The target was a stress-response A/B barrel domain-containing protein from Myxococcia, possibly represented here by a single domain. The binding site was largely helical, comprising R26, D30 and a stretch from I72 to R88, with R4 and R92 contributed by strands.

Target sequence: MIERIVLFKLKEEHCNDAARAEFAERTRNDLGALKGVRSVSVGVPADEASEASWDISIVVRFDSMDDVRRYISDPEHRAYVDGYAAPRIEVRKAWNFEV

The binder was an antibody Fv, with variable domains VH and VL.

Starting design: VH: QVQLQQSGAELVRPGTSVKVSCKASGYTIKYSYTEWIKQRPGQGLEWIGVIYLDSGLTNYNEKFRVKATLTADKSSSTAYMQLSSLTSDDSAVYFCARAPRYYWGQGTLVTVSA VL: DIVMTQAAPSVPVTPGESVSISCRSSKSVVDDDGFSDLFWFLQRPGQSPQVLIYRATERASGVPDRFSGSGSGTAFTLRISRVEAEDVGVYYCMQGLEFPHTFGSGTRLEIK

The two are predicted to dock like this:
Amino acid sequence: MIERIVLFKLKEEHCNDAARAEFAERTRNDLGALKGVRSVSVGVPADEASEASWDISIVVRFDSMDDVRRYISDPEHRAYVDGYAAPRIEVRKAWNFEV
Amino acid sequence: QVQLQQSGAELVRPGTSVKVSCKASGYTIKYSYTEWIKQRPGQGLEWIGVIYLDSGLTNYNEKFRVKATLTADKSSSTAYMQLSSLTSDDSAVYFCARAPRYYWGQGTLVTVSA
Amino acid sequence: DIVMTQAAPSVPVTPGESVSISCRSSKSVVDDDGFSDLFWFLQRPGQSPQVLIYRATERASGVPDRFSGSGSGTAFTLRISRVEAEDVGVYYCMQGLEFPHTFGSGTRLEIK
């Protein structure tokens, strides 16, 4: 099983509770529907210290790294990343872990 | 079934402006965005900028930041590019391309002539 | 800006033979997921460009399997096997990693 963790720092104009909540909801819906995704969890900061660090957390689970590669290349995933996320984020970090 | 239809050729005078349209049909990818590309006769491709149709957000090649203005009408799936203060160097074919799958329009010839 | 270099402005080929077209970037075009954000386009005479290859190696829908992309990081190759008359045109590479997106200068495929 693979756990993929993604963190976003949003652009300053989106660093507010309403924008984070909207971003998180769209992310859950768009990514949760994609082929090969076993589960998706999307978080917003739980306290002020966390707000200073990252705005969005994403945890996606897959059966294998082959599923991760297909997901990354999926046109619907690319549409989300390039068309929705990219214009709204300042920094993106991502990792794949065996679990 | 995806088609990008651009507006027709333009013959214009120096110092004027022109607005090119690019309408997509049959495109089903959520959060689509449109890129604009310039090609002078017998020359290569230059990226002008991008517009995200859903949000209206833009990013420009600095070379074109003053020359080009990108706008969009989400409801009609149409992107627009306005070129201002035209000179002979602006004479080219201008393409739109709808990403992430890169469907290209047929191109719009702009000729700037005294 | 990332500079894309196609060293050969043209490549002559005999129909039925294979040809390779090279592209280099001034810095790595590898994204955070480890994929090279490199595209190949073909512009046939009098036509708009059409996409051939996504992400250095992934053939676009409807593109014949005689087209293949390879390479990673900063050096990329488009291979065309069994070249046909319809393959004549200019081939461009483009990086999509950073704005502004940038194209190579193009390589013209010419039938001998």

Numbering runs sequentially along each chain. Binder residues are marked VH or VL, and unmarked residues belong to the target. All structures and outcomes below came from computation rather than measurement.

## Step 1: VH Y31R

VH Y31, in CDR-H1, hydrogen-bonded to R26 and D30 and lay against D30, A79, Y80, G83 and Y84. Judged against the starting design, the predicted hold of the arginine variant was looser, and the swap was dropped. No reliable binding arrangement emerged. Arginine could in principle pair with D30, but it probably could not replace the broad contact of the ring.

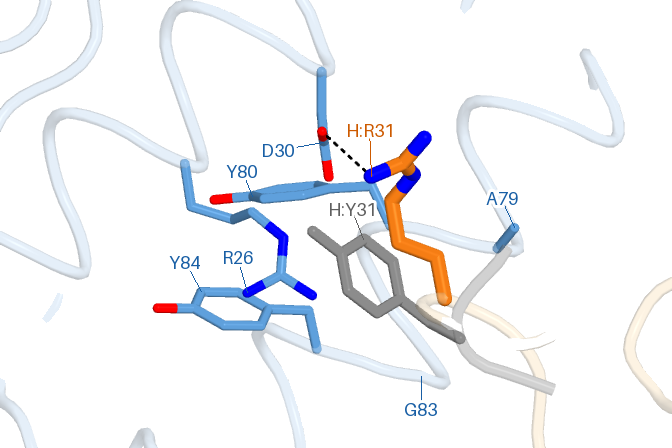
VH Y31R near target R26, D30, Y80 and Y84, with the old side chain gray, the new one orange and target residues blue. The close-ups each come from a single predicted structure, whose polar contacts are dashed; the description keeps to bonds found in a majority of the models.

## Step 2: VH L57I

VH L57, in CDR-H2, rested on P87. With isoleucine there, the modelled interaction gained strength, and this variant became the best design so far. VH I57 still met P87, while VH P100 lost contact with R78 and VL F35 with R69. Branching nearer the backbone may have suited the proline ring, but the contacts did not explain the gain.

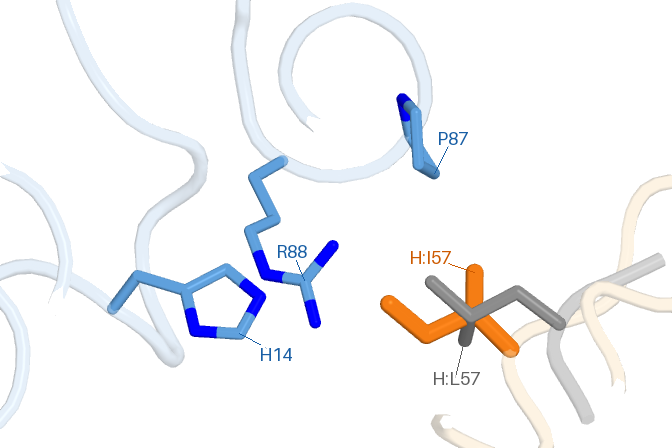
VH L57I with target H14, P87 and R88.

## Step 3: VH Y31H

VH Y31, now hydrogen-bonded to D30 and nestled against Y80, G83 and Y84, was changed to histidine. This binder was predicted to bind far more weakly than the best design so far and was discarded. Its placement on the target was uncertain. Histidine's smaller, more polar ring probably could not both cover this surface and reach D30.

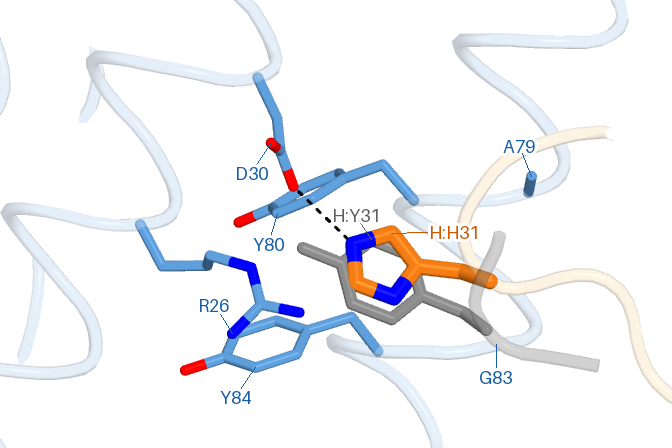
VH Y31H with target R26, D30, A79, Y80, G83 and Y84.

## Step 4: VL D31G

VL D31, in CDR-L1, only grazed R78. The glycine variant's computed hold was looser, so the aspartate stayed. VL G31 made no lasting contact, and although VH R101 settled against P75, VL D33 lost its salt bridges to R4 and R92. Flexible glycine may have unsettled the loop that presented VL D33.

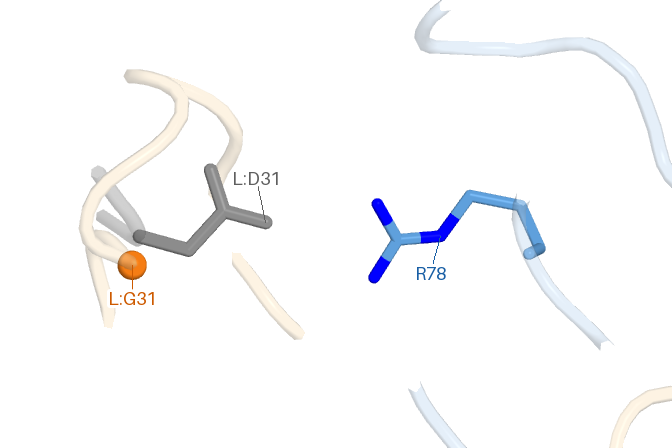
VL D31G beside target R78.

## Step 5: VH Y31H, VH I57V and VL D33F

These swaps altered VH Y31 at D30 and Y84, VH I57 on P87, and VL D33, which touched I72 and formed salt bridges with R4, R78 and R92. The predicted interaction lost much of its strength, and none was kept. The complex could not be modelled with confidence. VH Y31H had been very damaging alone, so the cost of shortening VH I57 or removing the VL D33 charge remained unknown.

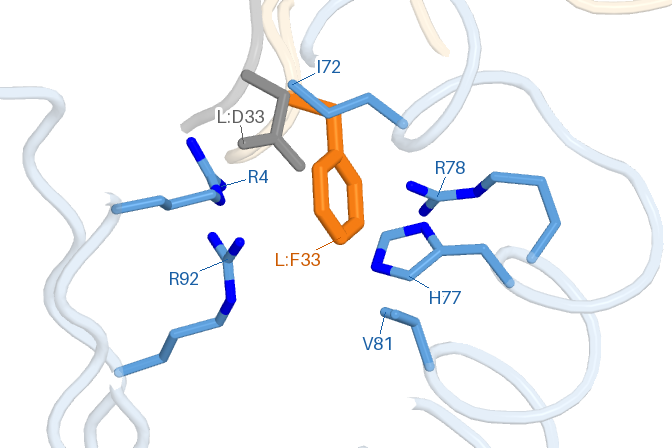
VL D33F, laid onto the earlier design's pose, near target R4, I72, R78 and R92.

## Step 6: VH Y31I

Isoleucine replaced VH Y31, the ring lying against D30, Y80, G83 and Y84. The variant was expected to bind far more weakly and was set aside. It had no dependable position on the target. With the arginine and histidine results, this suggested that the site needed tyrosine's combination of a broad ring and a hydrogen-bonding tip.

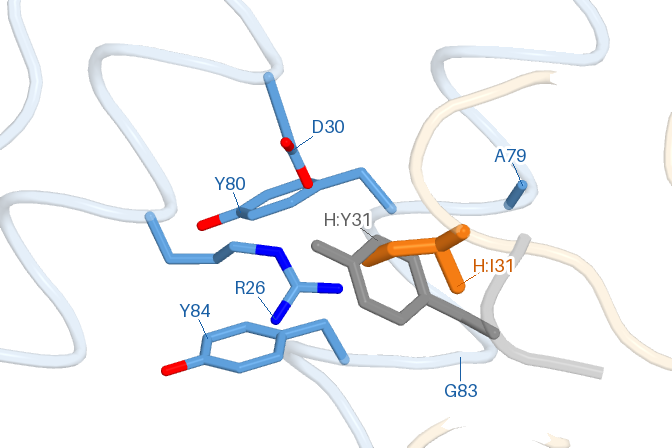
VH Y31I with target R26, D30, Y80 and Y84.

## Step 7: VH D54Y

VH D54, in CDR-H2, made only marginal contact with R26. With tyrosine in its place, the predicted hold was far looser, and the swap was rejected. No convincing complex was obtained. So light a contact hardly explained the loss, though the ring may have crowded the interface or the acid may have helped offset the charge of R26.

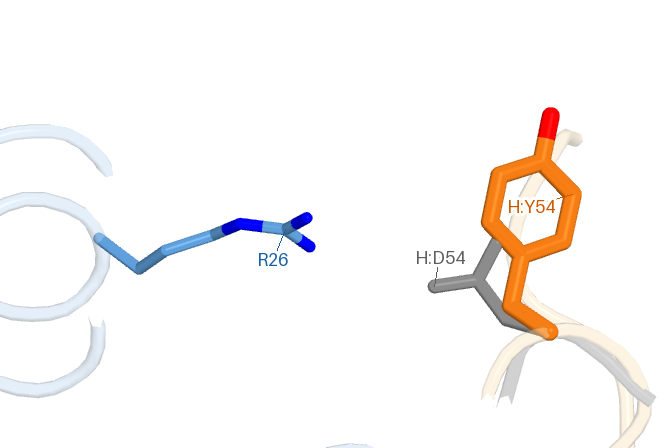
VH D54Y, laid onto the earlier design's pose, beside target R26.

## Step 8: VH Y52R

VH Y52, in CDR-H2, covered G83 and P87. The arginine variant's modelled interaction lost a great deal of strength, so the tyrosine remained. The binder found no well-defined placement. Glycine and proline offer a surface suited to an aromatic face, and a flexible, charged side chain was probably a poor substitute, especially near R88.

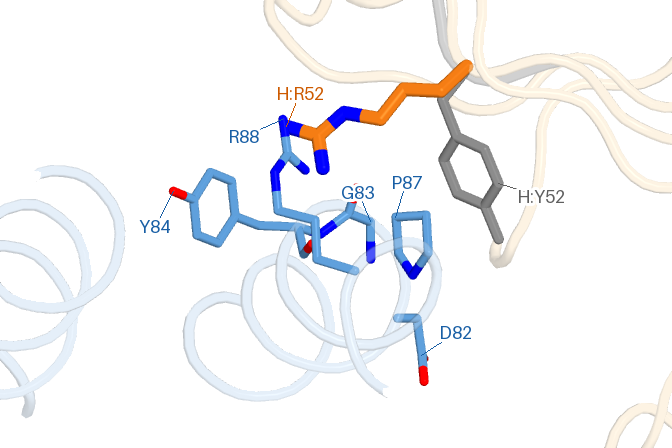
VH Y52R, laid onto the earlier design's pose, with target G83, P87 and R88.

## Step 9: VH Y33W

VH Y33, in CDR-H1, lay against D82 and G83. The tryptophan variant was predicted to bind about as strongly as the best design so far, and the swap was not adopted. VH W33 touched the same residues. The position apparently had room for a larger ring but gained nothing from it.

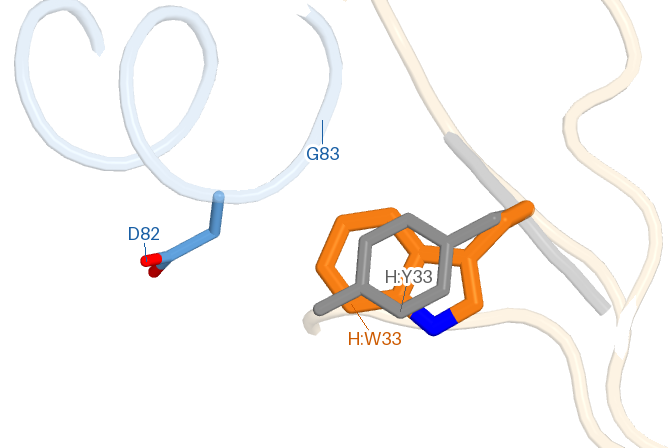
VH Y33W with target D82 and G83.

## Step 10: VL R55D

VL R55, in CDR-L2, touched R78, bringing like charges close together. With aspartate there, the computed hold was looser, and the arginine was retained. VL D55 formed no persistent contact. The shorter side chain probably gave up the packing against R78 without reaching far enough for a salt bridge.

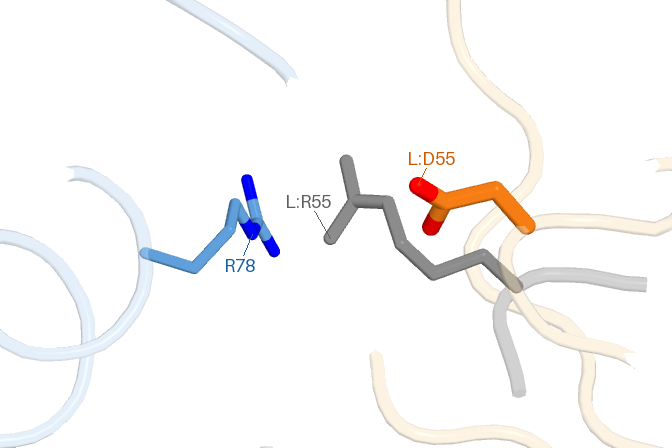
VL R55D beside target R78.

## Step 11: VL D37R

VL D37, in CDR-L1, had no consistent contact with the target. The arginine variant's predicted interaction gained strength, making it the best design so far. VL R37 formed a salt bridge with D82, which probably outweighed its closeness to positively charged R78. Elsewhere, VL D31 paired with R78, and VH Y31 lay against R26 and regained its hydrogen bond to it.

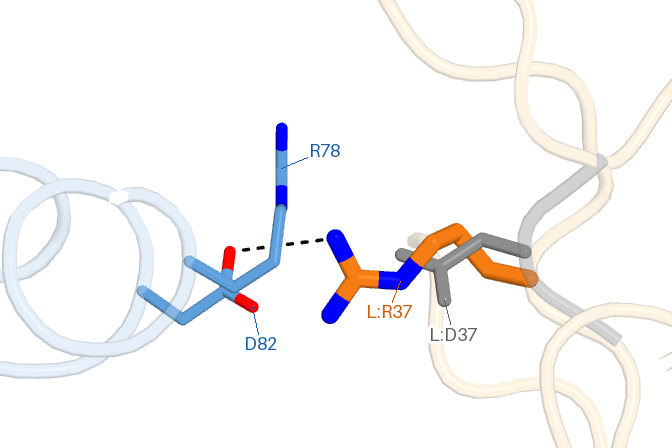
VL D37R with target R78 and D82.

## Step 12: VH I29L, VH S32P and VH Y33F

In CDR-H1, VH I29 brushed A79, VH S32 made no steady contact, and VH Y33 rested on D82 and G83. The variant was predicted to bind more strongly, and all three swaps were carried forward. VH L29 now met P75, VH P32 stayed off the target, and VH F33 kept the tyrosine's contacts, while VH Y31 lost touch with A79. The new nonpolar contact or a stiffer loop may have helped, but no swap could be credited individually.

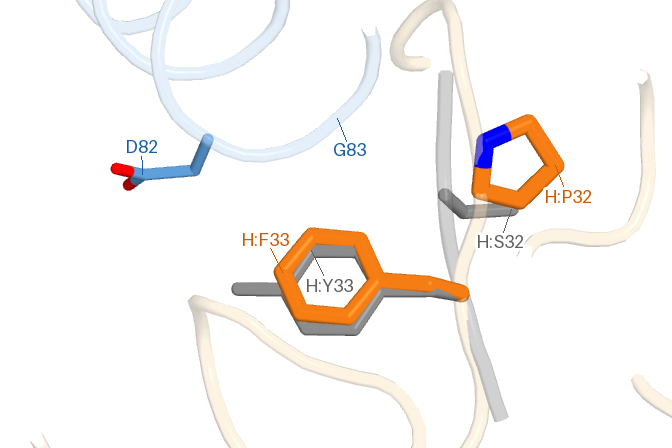
VH Y33F and VH S32P with target D82 and G83.

## Step 13: VH Y52I, VH S55N and VL D31Q

VH Y52 lay over G83 and P87, while VH S55 and VL D31 lightly touched R88 and R78, respectively. With all three replaced, the modelled hold was far looser, and the set was discarded. The binding arrangement was uncertain. Losing the VH Y52 ring was a plausible cause, although a different swap at VL D31 had also hurt alone.

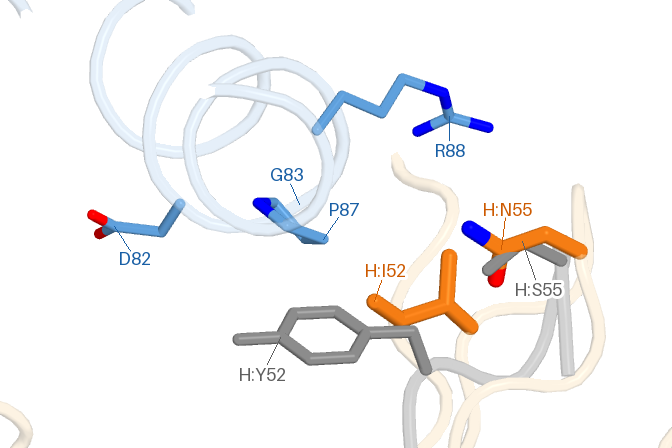
VH Y52I and VH S55N with target G83, P87 and R88.

## Step 14: VH L29V, VH F33N and VH Y52R

These swaps changed VH L29 on P75, VH F33 on D82 and G83, and VH Y52 on G83 and P87. The computed interaction lost much of its strength, and none was retained. No trustworthy complex resulted. Both rings beside G83 were gone, but VH Y52R alone had already caused a large loss, so little could be inferred about the other swaps.

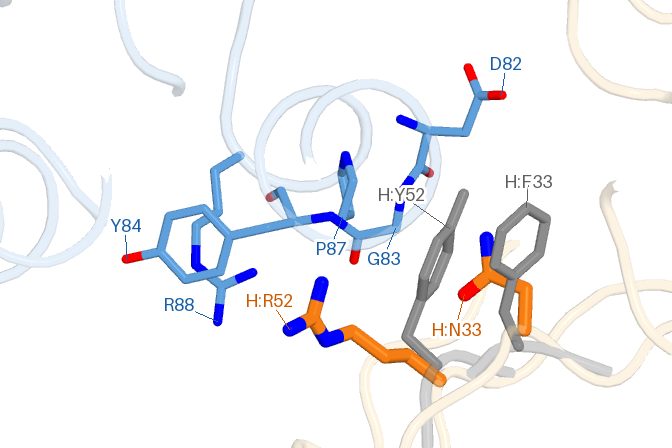
VH Y52R and VH F33N, laid onto the earlier design's pose, with target D82, G83 and P87.

## Step 15: VH F33E

Glutamate replaced VH F33, which lay against D82 and G83. This binder was expected to bind far more weakly, so the phenylalanine stayed. It could not be placed reliably. The swap removed an aromatic face and probably put a negative charge next to D82.

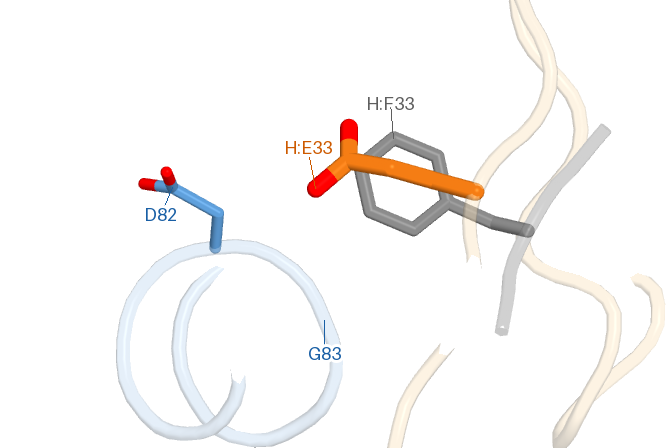
VH F33E with target D82 and G83.

## Step 16: VH L29V, VH S55R and VL D33R

VH L29 rested on P75, VH S55 skimmed R88, and VL D33 touched I72 and paired with R4, R78 and R92. The predicted hold of the combined variant was far looser, and it was abandoned. No clear binding mode emerged. Both new arginines would have faced target arginines, making repulsion a likely cause, though no swap was tested alone.

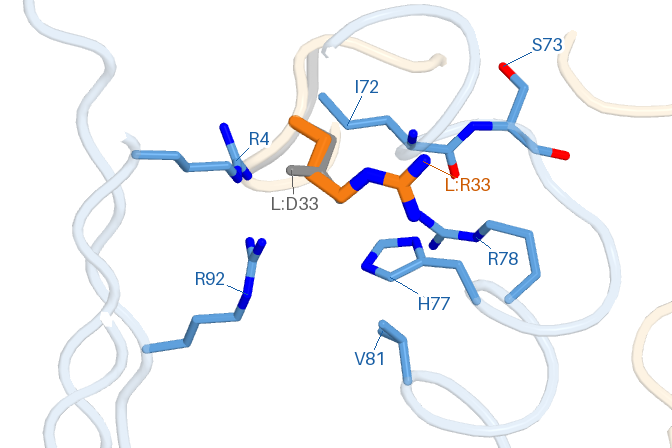
VL D33R, laid onto the earlier design's pose, near target R4, I72, R78 and R92.

## Step 17: VH R101P, VL L97V and VL F99P

VH R101, in CDR-H3, only just reached P75, and VL L97 and VL F99, in CDR-L3, had no regular target contact. The modelled interaction gained strength, and this variant became the best design so far. None of the new residues touched the target steadily, but VL F35 came to rest on R78. The prolines may have stabilized the loops, although the contacts offered little explanation and the swaps were not separated.

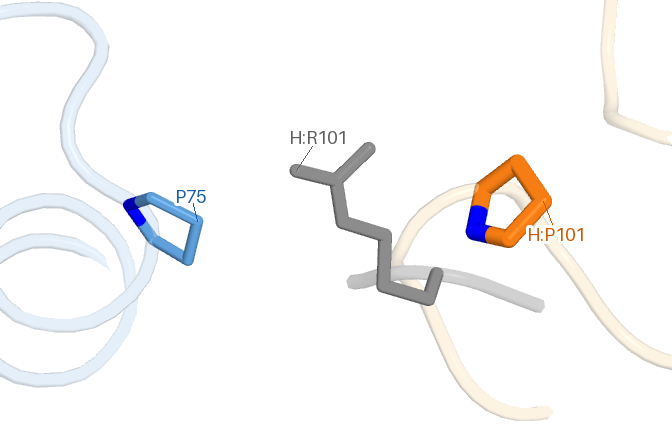
VH R101P near target P75.

## Step 18: VH F33R

VH F33, on D82 and G83, was changed to arginine. The variant was predicted to bind far more weakly and was not kept. VH R33 merely grazed D82 and left G83. Renewed contact between VH Y31 and A79 and a salt bridge from VH D54 to R26 did not compensate. Since either charge fared poorly where aromatic residues were accepted, the ring itself probably mattered most.

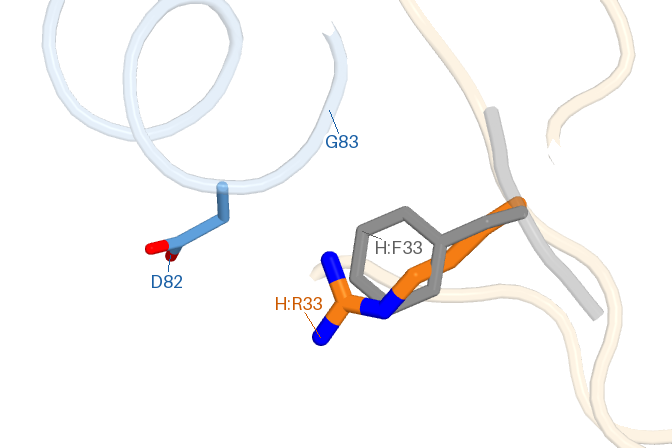
VH F33R with target D82 and G83.

## What the predictions favor

The best design overall came from step 17. It carried I29L, S32P, Y33F, L57I and R101P in VH, and D37R, L97V and F99P in VL. Its interface was modelled with confidence, and its predicted binding was far stronger than that of the starting design.

Final design: VH: QVQLQQSGAELVRPGTSVKVSCKASGYTLKYPFTEWIKQRPGQGLEWIGVIYLDSGITNYNEKFRVKATLTADKSSSTAYMQLSSLTSDDSAVYFCARAPPYYWGQGTLVTVSA VL: DIVMTQAAPSVPVTPGESVSISCRSSKSVVDDDGFSRLFWFLQRPGQSPQVLIYRATERASGVPDRFSGSGSGTAFTLRISRVEAEDVGVYYCMQGVEPPHTFGSGTRLEIK

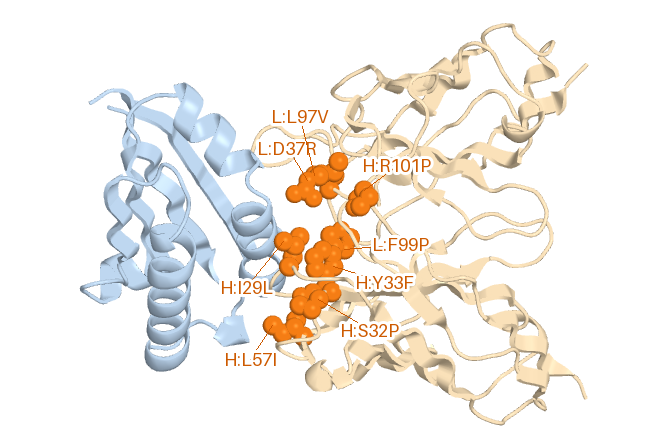
The final complex, with the target pale blue, the binder pale orange and side chains that differ from the start as orange spheres.

The predictions favor aromatic rings around G83: tyrosine at VH 31, hydrogen-bonding to R26 and D30, an aromatic residue at VH 33, and tyrosine at VH 52 reaching P87. Nonpolar side chains flank them, with isoleucine at VH 57 on P87 and leucine at VH 29 on P75, although the leucine was never tested alone.

Around this core, the favored design pairs VH K30 with D30, VL R37 with D82, and VL D33 with R4, R78 and R92. It also keeps aspartate at VL 31 and VH 54, despite their faint contacts.

The predictions argue against replacing VH Y31, putting charges at VH 33 or VH 52, adding a bulky ring at VH 54 or introducing glycine at VL 31. They also caution against reversing a charge merely because it lies near a like one, since arginine at VL 55 fared better beside R78 than aspartate did.